# A nanobody against GABARAPL2

The nanobody covers a patch of gamma-aminobutyric acid receptor-associated protein-like 2 (GABARAPL2) where an exposed strand edge runs beside a helix. Hydrophobic side chains lie between them, bordered by lysines and arginines.

Target sequence: MKWMFKEDHSLEHRCVESAKIRNKYPDRVPVIVEKVSGSQIVDIDKRKYLVPSDITVAQFMWIIRKRIQLPSEKAIFLFVDKTVPQSSLTMGQLYEKEKDEDGFLYVAYSGENTFGY

Starting nanobody: QWQLVESGGGLVQAGGSLRLSCTASGFTFSDAFLGWYRQTAGNEREWVAFISDLGEKDYADSVEGRFTISRDNAKNTVYLQMNSLKPEDTAVYYCAAYLDDPDSEIIDAYWGQGTPVTVSS

The two are predicted to dock like this:
């Protein structure tokens, strides 16, 4: 998947920014949220989030649904490295397991249950 | 100043019931996502139940069918009704509130001080 955040910001800038966030907000994890290319779901208007480390993946999914105003009956799927994360993990646990080399956690969302493995 | 105050904890026999309450002030309660967590000594805090600002509910597998989360926005209060209690439910119970301001990148998180629950056999 092509991440617009990586296209818009150099690796050096992303590393500096994630380190600054972690230092200033030690109870937050820096997360990038972008739509899977070609998905029919609504685009999110902001892609960078400072997420409390103690909320679960399931709880974060509800926040994303609210941001895109997705009706509760419509499906959304979250992907990290093309894999659906376990919904009971905390965002802090997911961050430590799956953070990128730049110190951001990259989360893709789609209205379809397939990432195109 | 944001504040969350838990109450209703105590000692109860196995099979019994308790109702926990958490009263909030200093933020717009109706906009918040609310949760209950619990913690035993030496362990990470464990999620128990969640209720969205729209009333959507979810539970950890270990408590589903026994615990019910609810909210009363007029009283700025979230509840956890705990039925069929087991010794394994013994923990300090915390309420949490999360506010997502659409103009902010930062998701606010607030925690109560906890209320201890002991379930005896």
């Amino acid at each position: 998947m092509k991440w617009m955040f990586k296209e818009d910001h150099s690796l050096e800038h992303r590393c500096v920014e994630s380190a600054k966030i972690r230092n200033k907000y030690p109870d937050r994890v820096p997360v990038i949220v972008e739509k899977v290319s070609g998905s029919q779901i609504v685009d999110i208007d902001k892609r960078k989030y400072l997420v409390p480390s103690d909320i679960t993946v399931a709880q974060f999914m509800w926040i994303i649904r609210k941001r895109i105003q997705l009706p509760s009956e419509k499906a959304i799927f979250l992907f990290v490295d093309k894999t659906v994360p376990q919904s009971s993990l905390t965002m802090g646990q997911l961050y430590e397991k799956e953070k990128d080399e730049d110190g951001f956690l990259y989360v893709a969302y789609s209205g379809e249950n397939t990432f195109g493995y | 100043q944001w504040q969350l105050v838990e109450s209703g904890g105590g000692l109860v026999q196995a099979g019994g019931s308790l109702r926990l309450s958490c009263t909030a002030s200093g933020f717009t309660f109706s906009d918040a996502f609310l949760g209950w967590y619990r913690q035993t000594a030496g362990n990470e805090r464990e999620w128990v139940a969640f209720i969205s600002d729209l009333g959507e509910k979810d539970y950890a597998d270990s408590v589903e069918g026994r615990f019910t989360i609810s909210r009363d926005n007029a009283k700025n209060t979230v509840y956890l009704q705990m039925n069929s209690l087991k010794p394994e439910d013994t923990a300090v119970y915390y309420c949490a509130a999360y506010l997502d301001d659409p103009d902010s990148e930062i998701i606010d998180a607030y925690w109560g001080q906890g209320t201890p629950v002991t379930v005896s056999s």

All structures and binding effects here are computed predictions, not measurements. Each mutant is made from and compared with the template, the best design so far. Replacements are always in the binder, and the residues they contact are the target's.

## The helix face and the strand edge

What happens with tyrosine in place of Phe33 and glutamate in place of Asp100? Phe33 rests against target Trp62, Ile63 and Lys66, while Asp100 touches Ile63 and forms a salt bridge with Arg67. The pair is predicted to destabilize the complex. Glu100 keeps those contacts, but Tyr33 retains only Ile63, so the added hydroxyl may be to blame, though neither replacement is tested alone.

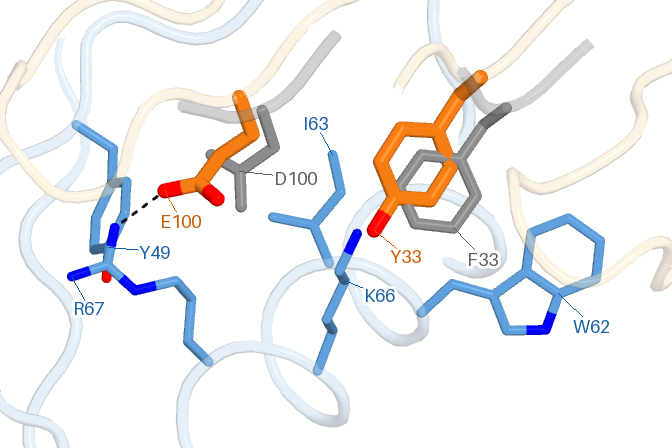
Tyrosine in place of Phe33 and glutamate in place of Asp100, with old side chains gray, new ones orange, and target residues, including Trp62, Ile63 and Arg67, blue. Each close-up shows one of several predicted models, with close polar atoms joined by dashes; the text goes by what most predictions agree on, which may be fewer bonds.

Does alanine in place of Pro102 matter? The proline's backbone hydrogen-bonds to target Arg67. The predicted effect is neutral. Alanine keeps the bond, suggesting that the ring is dispensable.

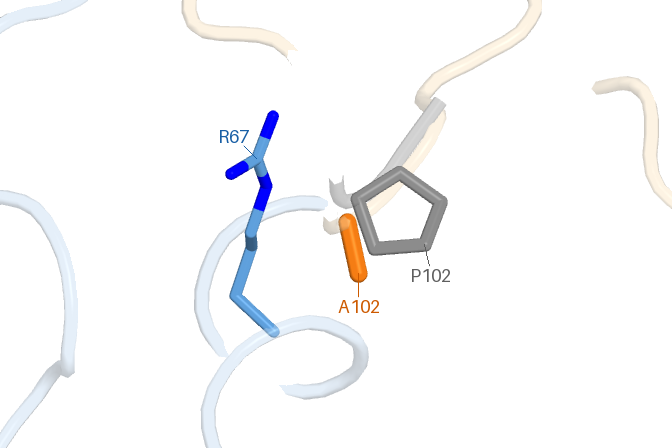
Alanine in place of Pro102, beside target Arg67.

What about glycine in place of Asp53 and aspartate in place of Glu105? These acids pair with target Lys66 and Lys48, respectively, and Glu105 bonds backbone to backbone with Leu50. The calculation finds little difference. Gly53 gives up Lys66, and backbone bonds to target Arg67 are lost, while Asp105 adds a salt bridge to Lys46. Gains and losses may cancel.

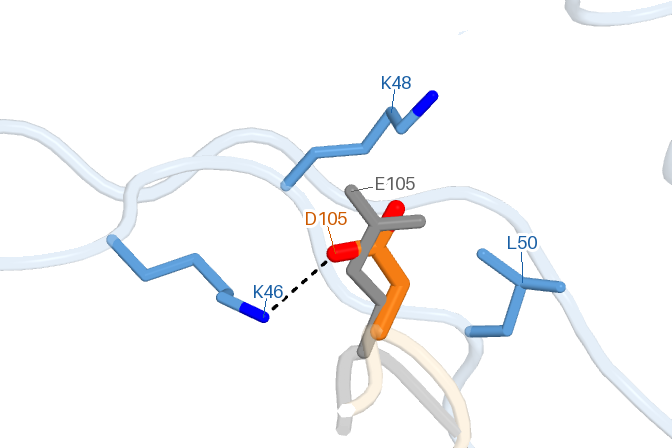
Aspartate in place of Glu105, with target Lys46, Lys48 and Leu50.

How does glutamine in place of Glu56 fare with asparagine in place of Asp100? Glu56 touches target Trp62, and Asp100 meets Ile63 and Arg67. Predicted binding is about the same. Gln56 still touches Trp62, and Asn100 hydrogen-bonds to Arg67 and the Ile63 backbone, perhaps compensating for the missing salt bridge.

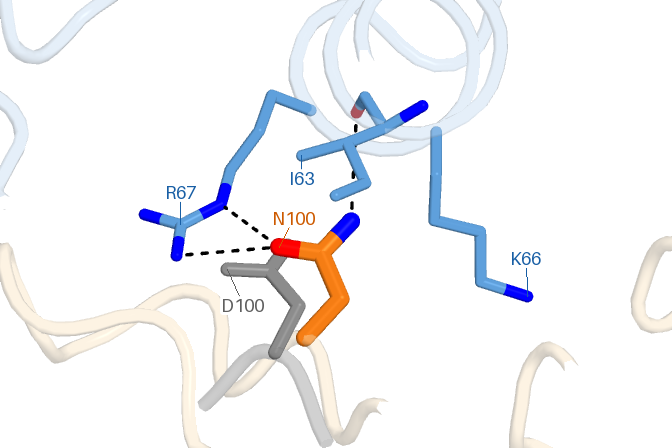
Asparagine in place of Asp100, with target Ile63, Lys66 and Arg67.

What follows from asparagine in place of Asp103 and valine in place of Ile107? Asp103 only grazes target Lys46, whereas Ile107 nestles among Val51, Pro52, Phe60 and Ile63. The calculation disfavors this mutant. Asn103 remains peripheral, and Val107 keeps its backbone bonds but loses Val51 and Phe60. The shorter side chain probably underfills this hydrophobic pocket.

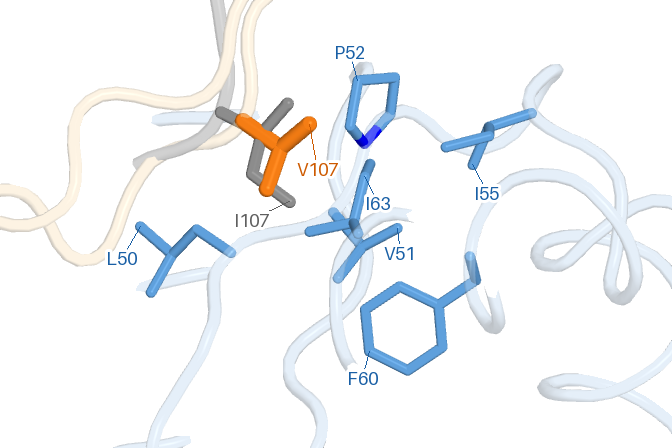
Valine in place of Ile107, among target Val51, Pro52, Phe60 and Ile63.

And arginine in place of Phe33, with threonine in place of Asp58? Phe33 lies against the target helix, while Asp58 just brushes target Ala58. The predicted effect is strongly negative. No reliable bound arrangement emerges, so new contacts cannot be read. Trading an aromatic ring for a positive charge near target Lys66 is a plausible cause.

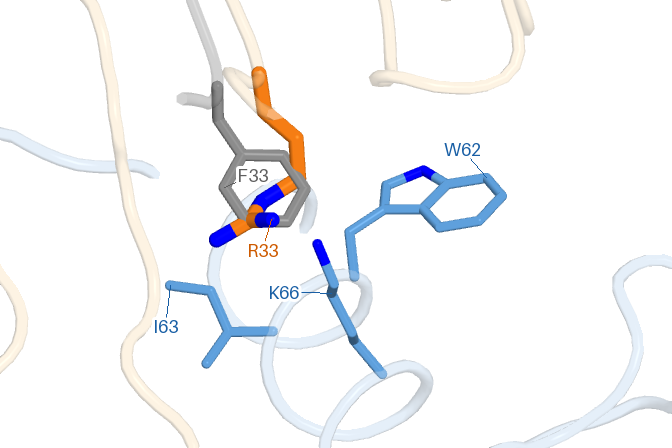
Arginine in place of Phe33, with target Trp62, Ile63 and Lys66.

What does tryptophan in place of Glu56 do? The glutamate leans on target Trp62. The prediction hardly moves, and the starting design remains the template. Tryptophan reaches Ser72 as well as Trp62, but the extra contact apparently adds little.

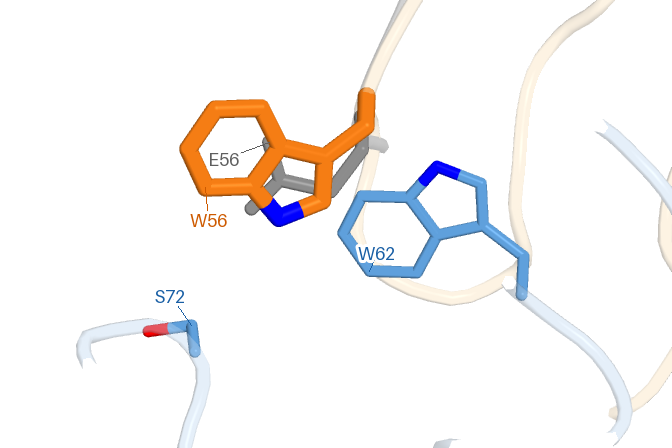
Tryptophan in place of Glu56, with target Trp62 and Ser72.

What comes of asparagine in place of Ser52 and leucine in place of Ile106? Ser52 has no lasting target contact, and Ile106 touches Tyr25 and Leu50. The pair is predicted to stabilize the complex and becomes the template. Asn52 now meets Trp62, while the differently branched Leu106 adds Arg28. Closer packing at either site could account for the gain.

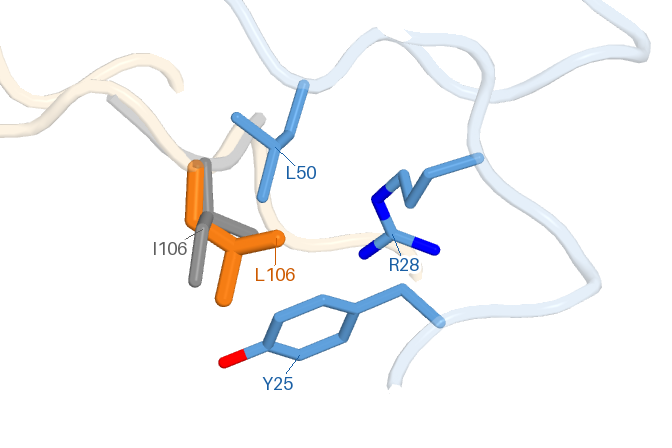
Leucine in place of Ile106, with target Tyr25, Arg28 and Leu50.

How about tryptophan in place of Phe33 and phenylalanine in place of Ile51? Phe33 spans target Trp62, Ile63 and Lys66, while Ile51 has no regular partner. The calculation strongly disfavors the mutant. Trp33 keeps only Trp62, binder Phe50 loses that same residue, and Phe51 stays out of contact. Extra bulk at either position may distort the face presented to the helix.

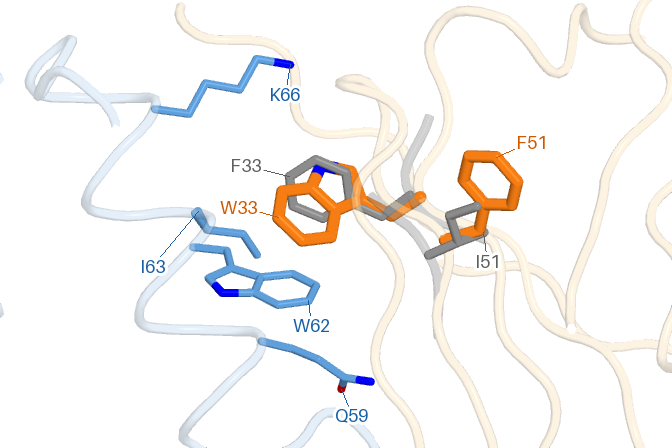
Tryptophan in place of Phe33 and phenylalanine in place of Ile51, with target Gln59, Trp62, Ile63 and Lys66.

## The basic rim

What is the effect of tyrosine in place of Asp101 and serine in place of Ala109? The Asp101 backbone bonds to target Arg67, and Ala109 skims Arg28 and Pro52. Predicted binding is essentially unchanged, and the template stays. Tyr101 keeps the backbone bond, and Ser109 gains a hydrogen bond to Arg28 without evident benefit.

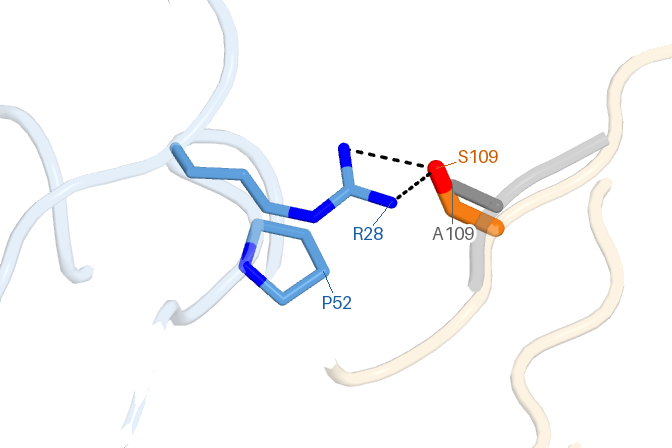
Serine in place of Ala109, with target Arg28 and Pro52.

What about aspartate in place of Pro102? Proline holds target Arg67 through its backbone alone. The predicted effect is positive, and the replacement joins the template. Asp102 forms a salt bridge with Arg67, the backbones of binder Asp101 and Ser104 switch from Arg67 to target Lys46, and binder Asp100 also pairs with Lys46. Since alanine was neutral here, the added charge probably matters more than removal of the ring.

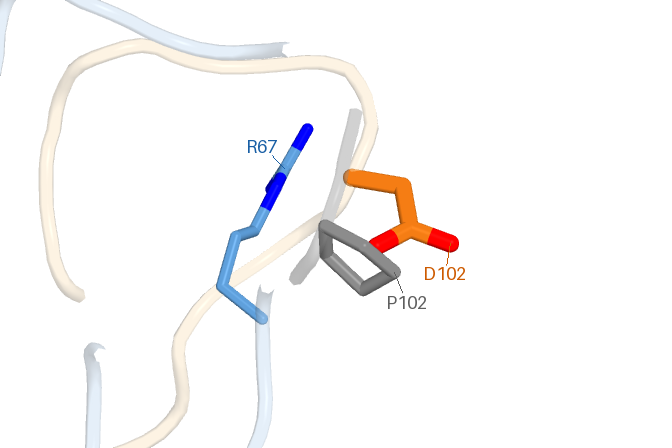
Aspartate in place of Pro102, beside target Arg67.

How do tyrosine in place of Asp101 and serine in place of Ala109 fare on this template? The Asp101 backbone now bonds to target Lys46, while Ala109 still skims Arg28 and Pro52. This time the predicted effect is negative. Ser109 again bonds to Arg28, but the Tyr101 backbone turns to Arg67, and the salt bridges from binder Asp100 to Lys46 and Asp102 to Arg67 disappear. A previously harmless pair seems to disrupt the new charge network.

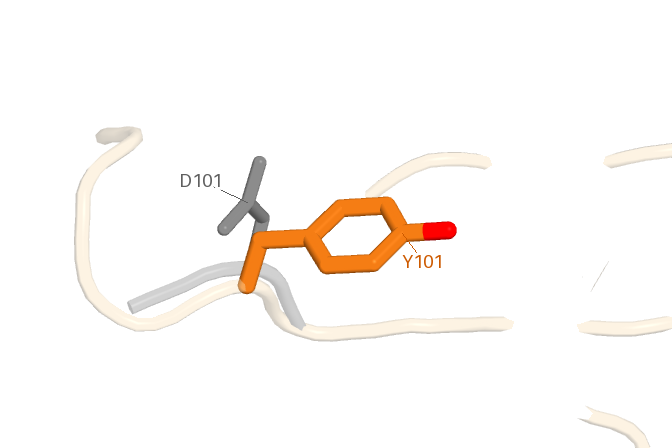
Tyrosine in place of Asp101, with no target residue near enough to show.

## The hydrophobic pocket and its surroundings

What happens with leucine in place of Ile107? In this template, isoleucine contacts target Tyr49, Val51, Pro52 and Ile63. The replacement is predicted to destabilize the complex greatly. Leucine keeps these partners and adds Phe60, although binder Tyr98 loses its hydrogen bond to target Asp54. The contacts do not readily explain so large a drop; the pocket may prefer isoleucine's shape.

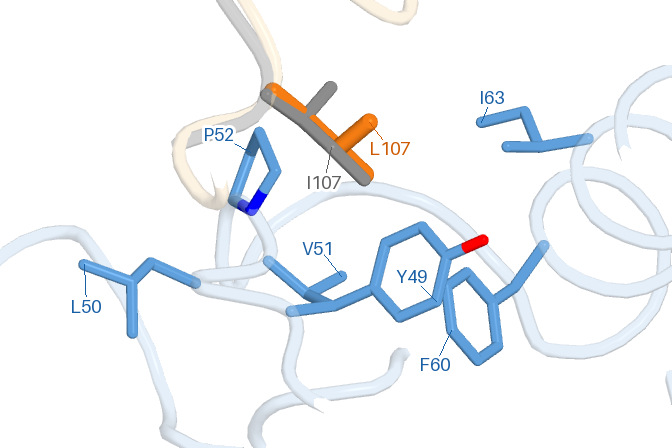
Leucine in place of Ile107, among target Tyr49, Val51, Pro52, Phe60 and Ile63.

And phenylalanine in place of Asn52? Asparagine sits against target Trp62. The mutant is heavily disfavored by the calculation. Phe52 touches Gln59 and Trp62, but binder Phe50 loses Trp62 and binder Asp101 loses its bond to Lys46. The new ring may crowd out its aromatic neighbor.

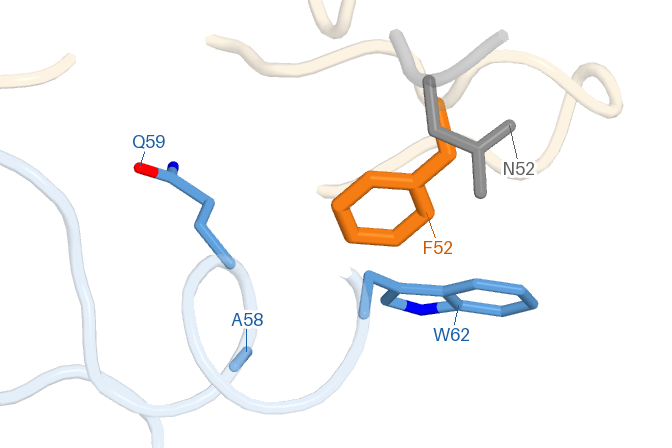
Phenylalanine in place of Asn52, with target Ala58, Gln59 and Trp62.

What does threonine in place of Ala109 change? Alanine makes only glancing contact with target Arg28 and Pro52. The predicted effect is negative. Threonine hydrogen-bonds to Arg28, but binder Ile107 loses its backbone bond to target Leu50, and binder Trp111 leaves Asp54. The branched side chain may nudge the loop off the strand edge.

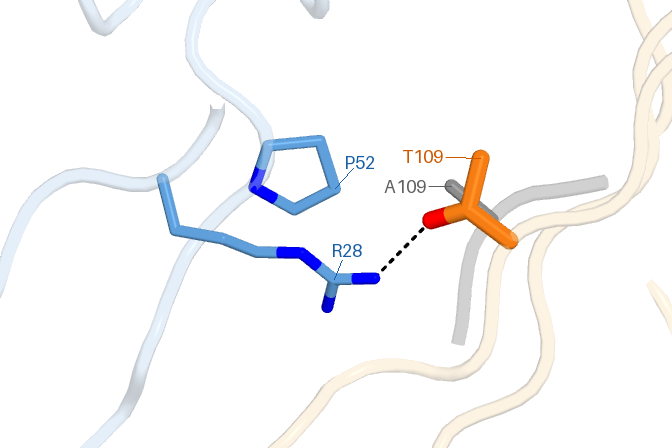
Threonine in place of Ala109, with target Arg28 and Pro52.

How does arginine in place of Tyr98 fare? Tyrosine covers target Pro52 and Ile55 and hydrogen-bonds to Asp54. A large destabilization is predicted. Arginine keeps Ile55 and forms a salt bridge with Asp54, but loses Pro52. The charge pair apparently cannot substitute for a ring lying against proline.

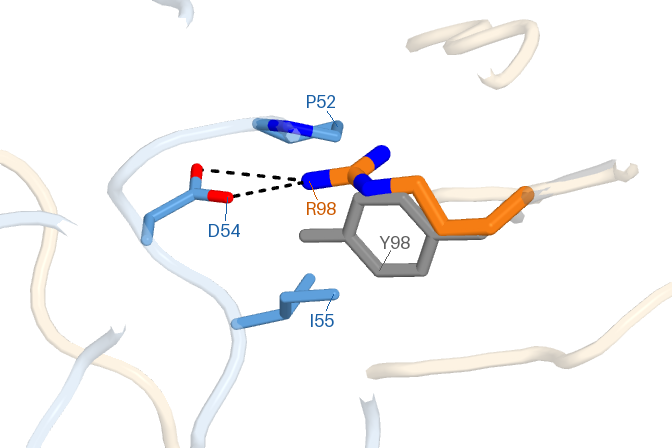
Arginine in place of Tyr98, with target Pro52, Asp54 and Ile55.

What about methionine in place of both Ile107 and Ala109? Ile107 occupies the pocket, and Ala109 lies loosely by target Arg28 and Pro52. The predicted effect is strongly negative. Met107 adds Phe60, and Met109 settles on Pro52 and Ile55, while binder Tyr98 shifts from Pro52 and Asp54 toward Ile63. The longer chains may displace that tyrosine, though their roles cannot be separated.

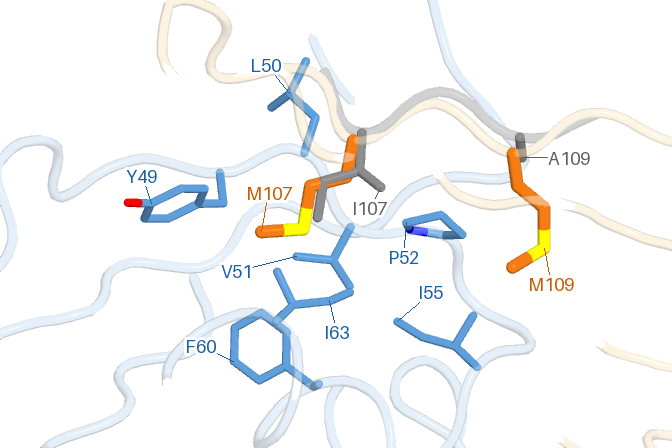
Methionine in place of Ile107 and Ala109, with target Tyr49, Pro52, Ile55, Phe60 and Ile63.

## The lysines by the strand edge

What follows from proline in place of Asp101? Aspartate bonds to target Lys46 through its backbone. The calculation favors this mutant, which becomes the template. The Pro101 backbone bonds to both Lys46 and Arg67, and binder Asp100 gains a backbone bond to Arg67. Proline's rigidity may hold the loop in a shape that reaches both.

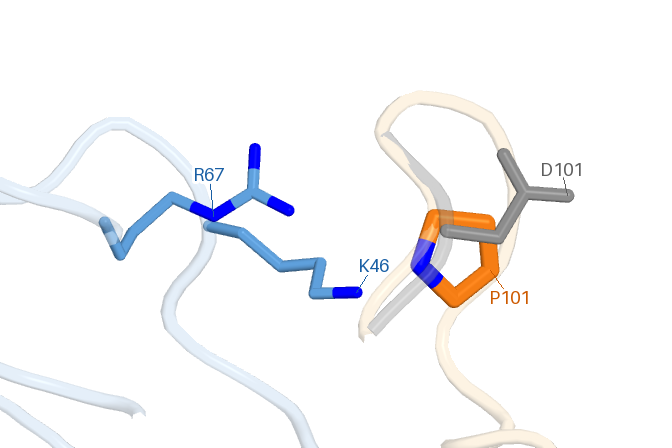
Proline in place of Asp101, with target Lys46 and Arg67.

What comes of tyrosine in place of Glu105? Glutamate lies along target Lys48, pairs with its charge, and shares a backbone bond with Leu50. The replacement is predicted to destabilize the complex. Tyrosine preserves the packing and backbone bond but not the salt bridge. Aspartate was tolerated in an earlier pair, so negative charge is probably what counts.

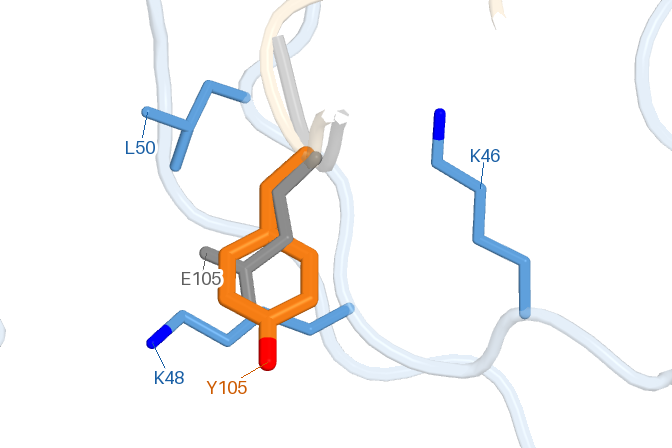
Tyrosine in place of Glu105, with target Lys46, Lys48 and Leu50.

## The whole interface

The best design carries asparagine in place of Ser52, proline in place of Asp101, aspartate in place of Pro102 and leucine in place of Ile106. The calculation strongly favors it over the start and models its interface with confidence.

Final sequence: QWQLVESGGGLVQAGGSLRLSCTASGFTFSDAFLGWYRQTAGNEREWVAFINDLGEKDYADSVEGRFTISRDNAKNTVYLQMNSLKPEDTAVYYCAAYLDPDDSELIDAYWGQGTPVTVSS

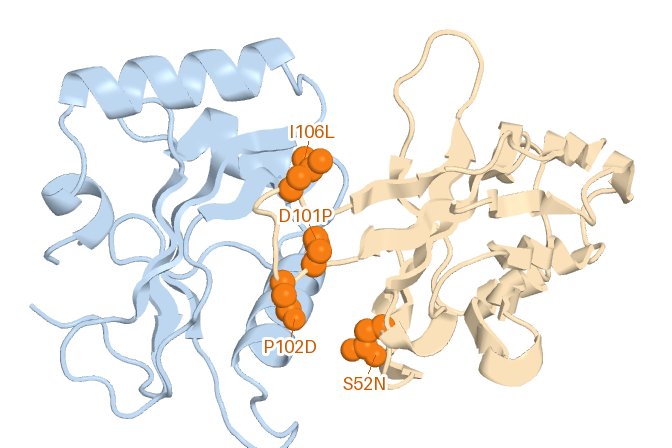
The final complex, with the target pale blue, the binder pale orange and side chains that differ from the start as orange spheres.

Along the target's strand edge, the predictions favor backbone pairing of binder positions 105 and 107 with target Leu50, an acid at 105, and isoleucine at 107 in the pocket. They also favor keeping binder Phe33 against the helix and Tyr98 over target Pro52. Binder Asn52 and Leu106 are favored as a pair. For target Lys46 and Arg67, the preferred loop has acids at 100 and 102 flanking a proline.

The predictions argue against resizing or reshaping Ile107, putting a bulky ring at 52, or enlarging position 109 beyond serine, and every mutant that alters Phe33 is disfavored, though each carries a second replacement. An added contact brings no predicted benefit here when it costs the established aromatic packing or strand pairing.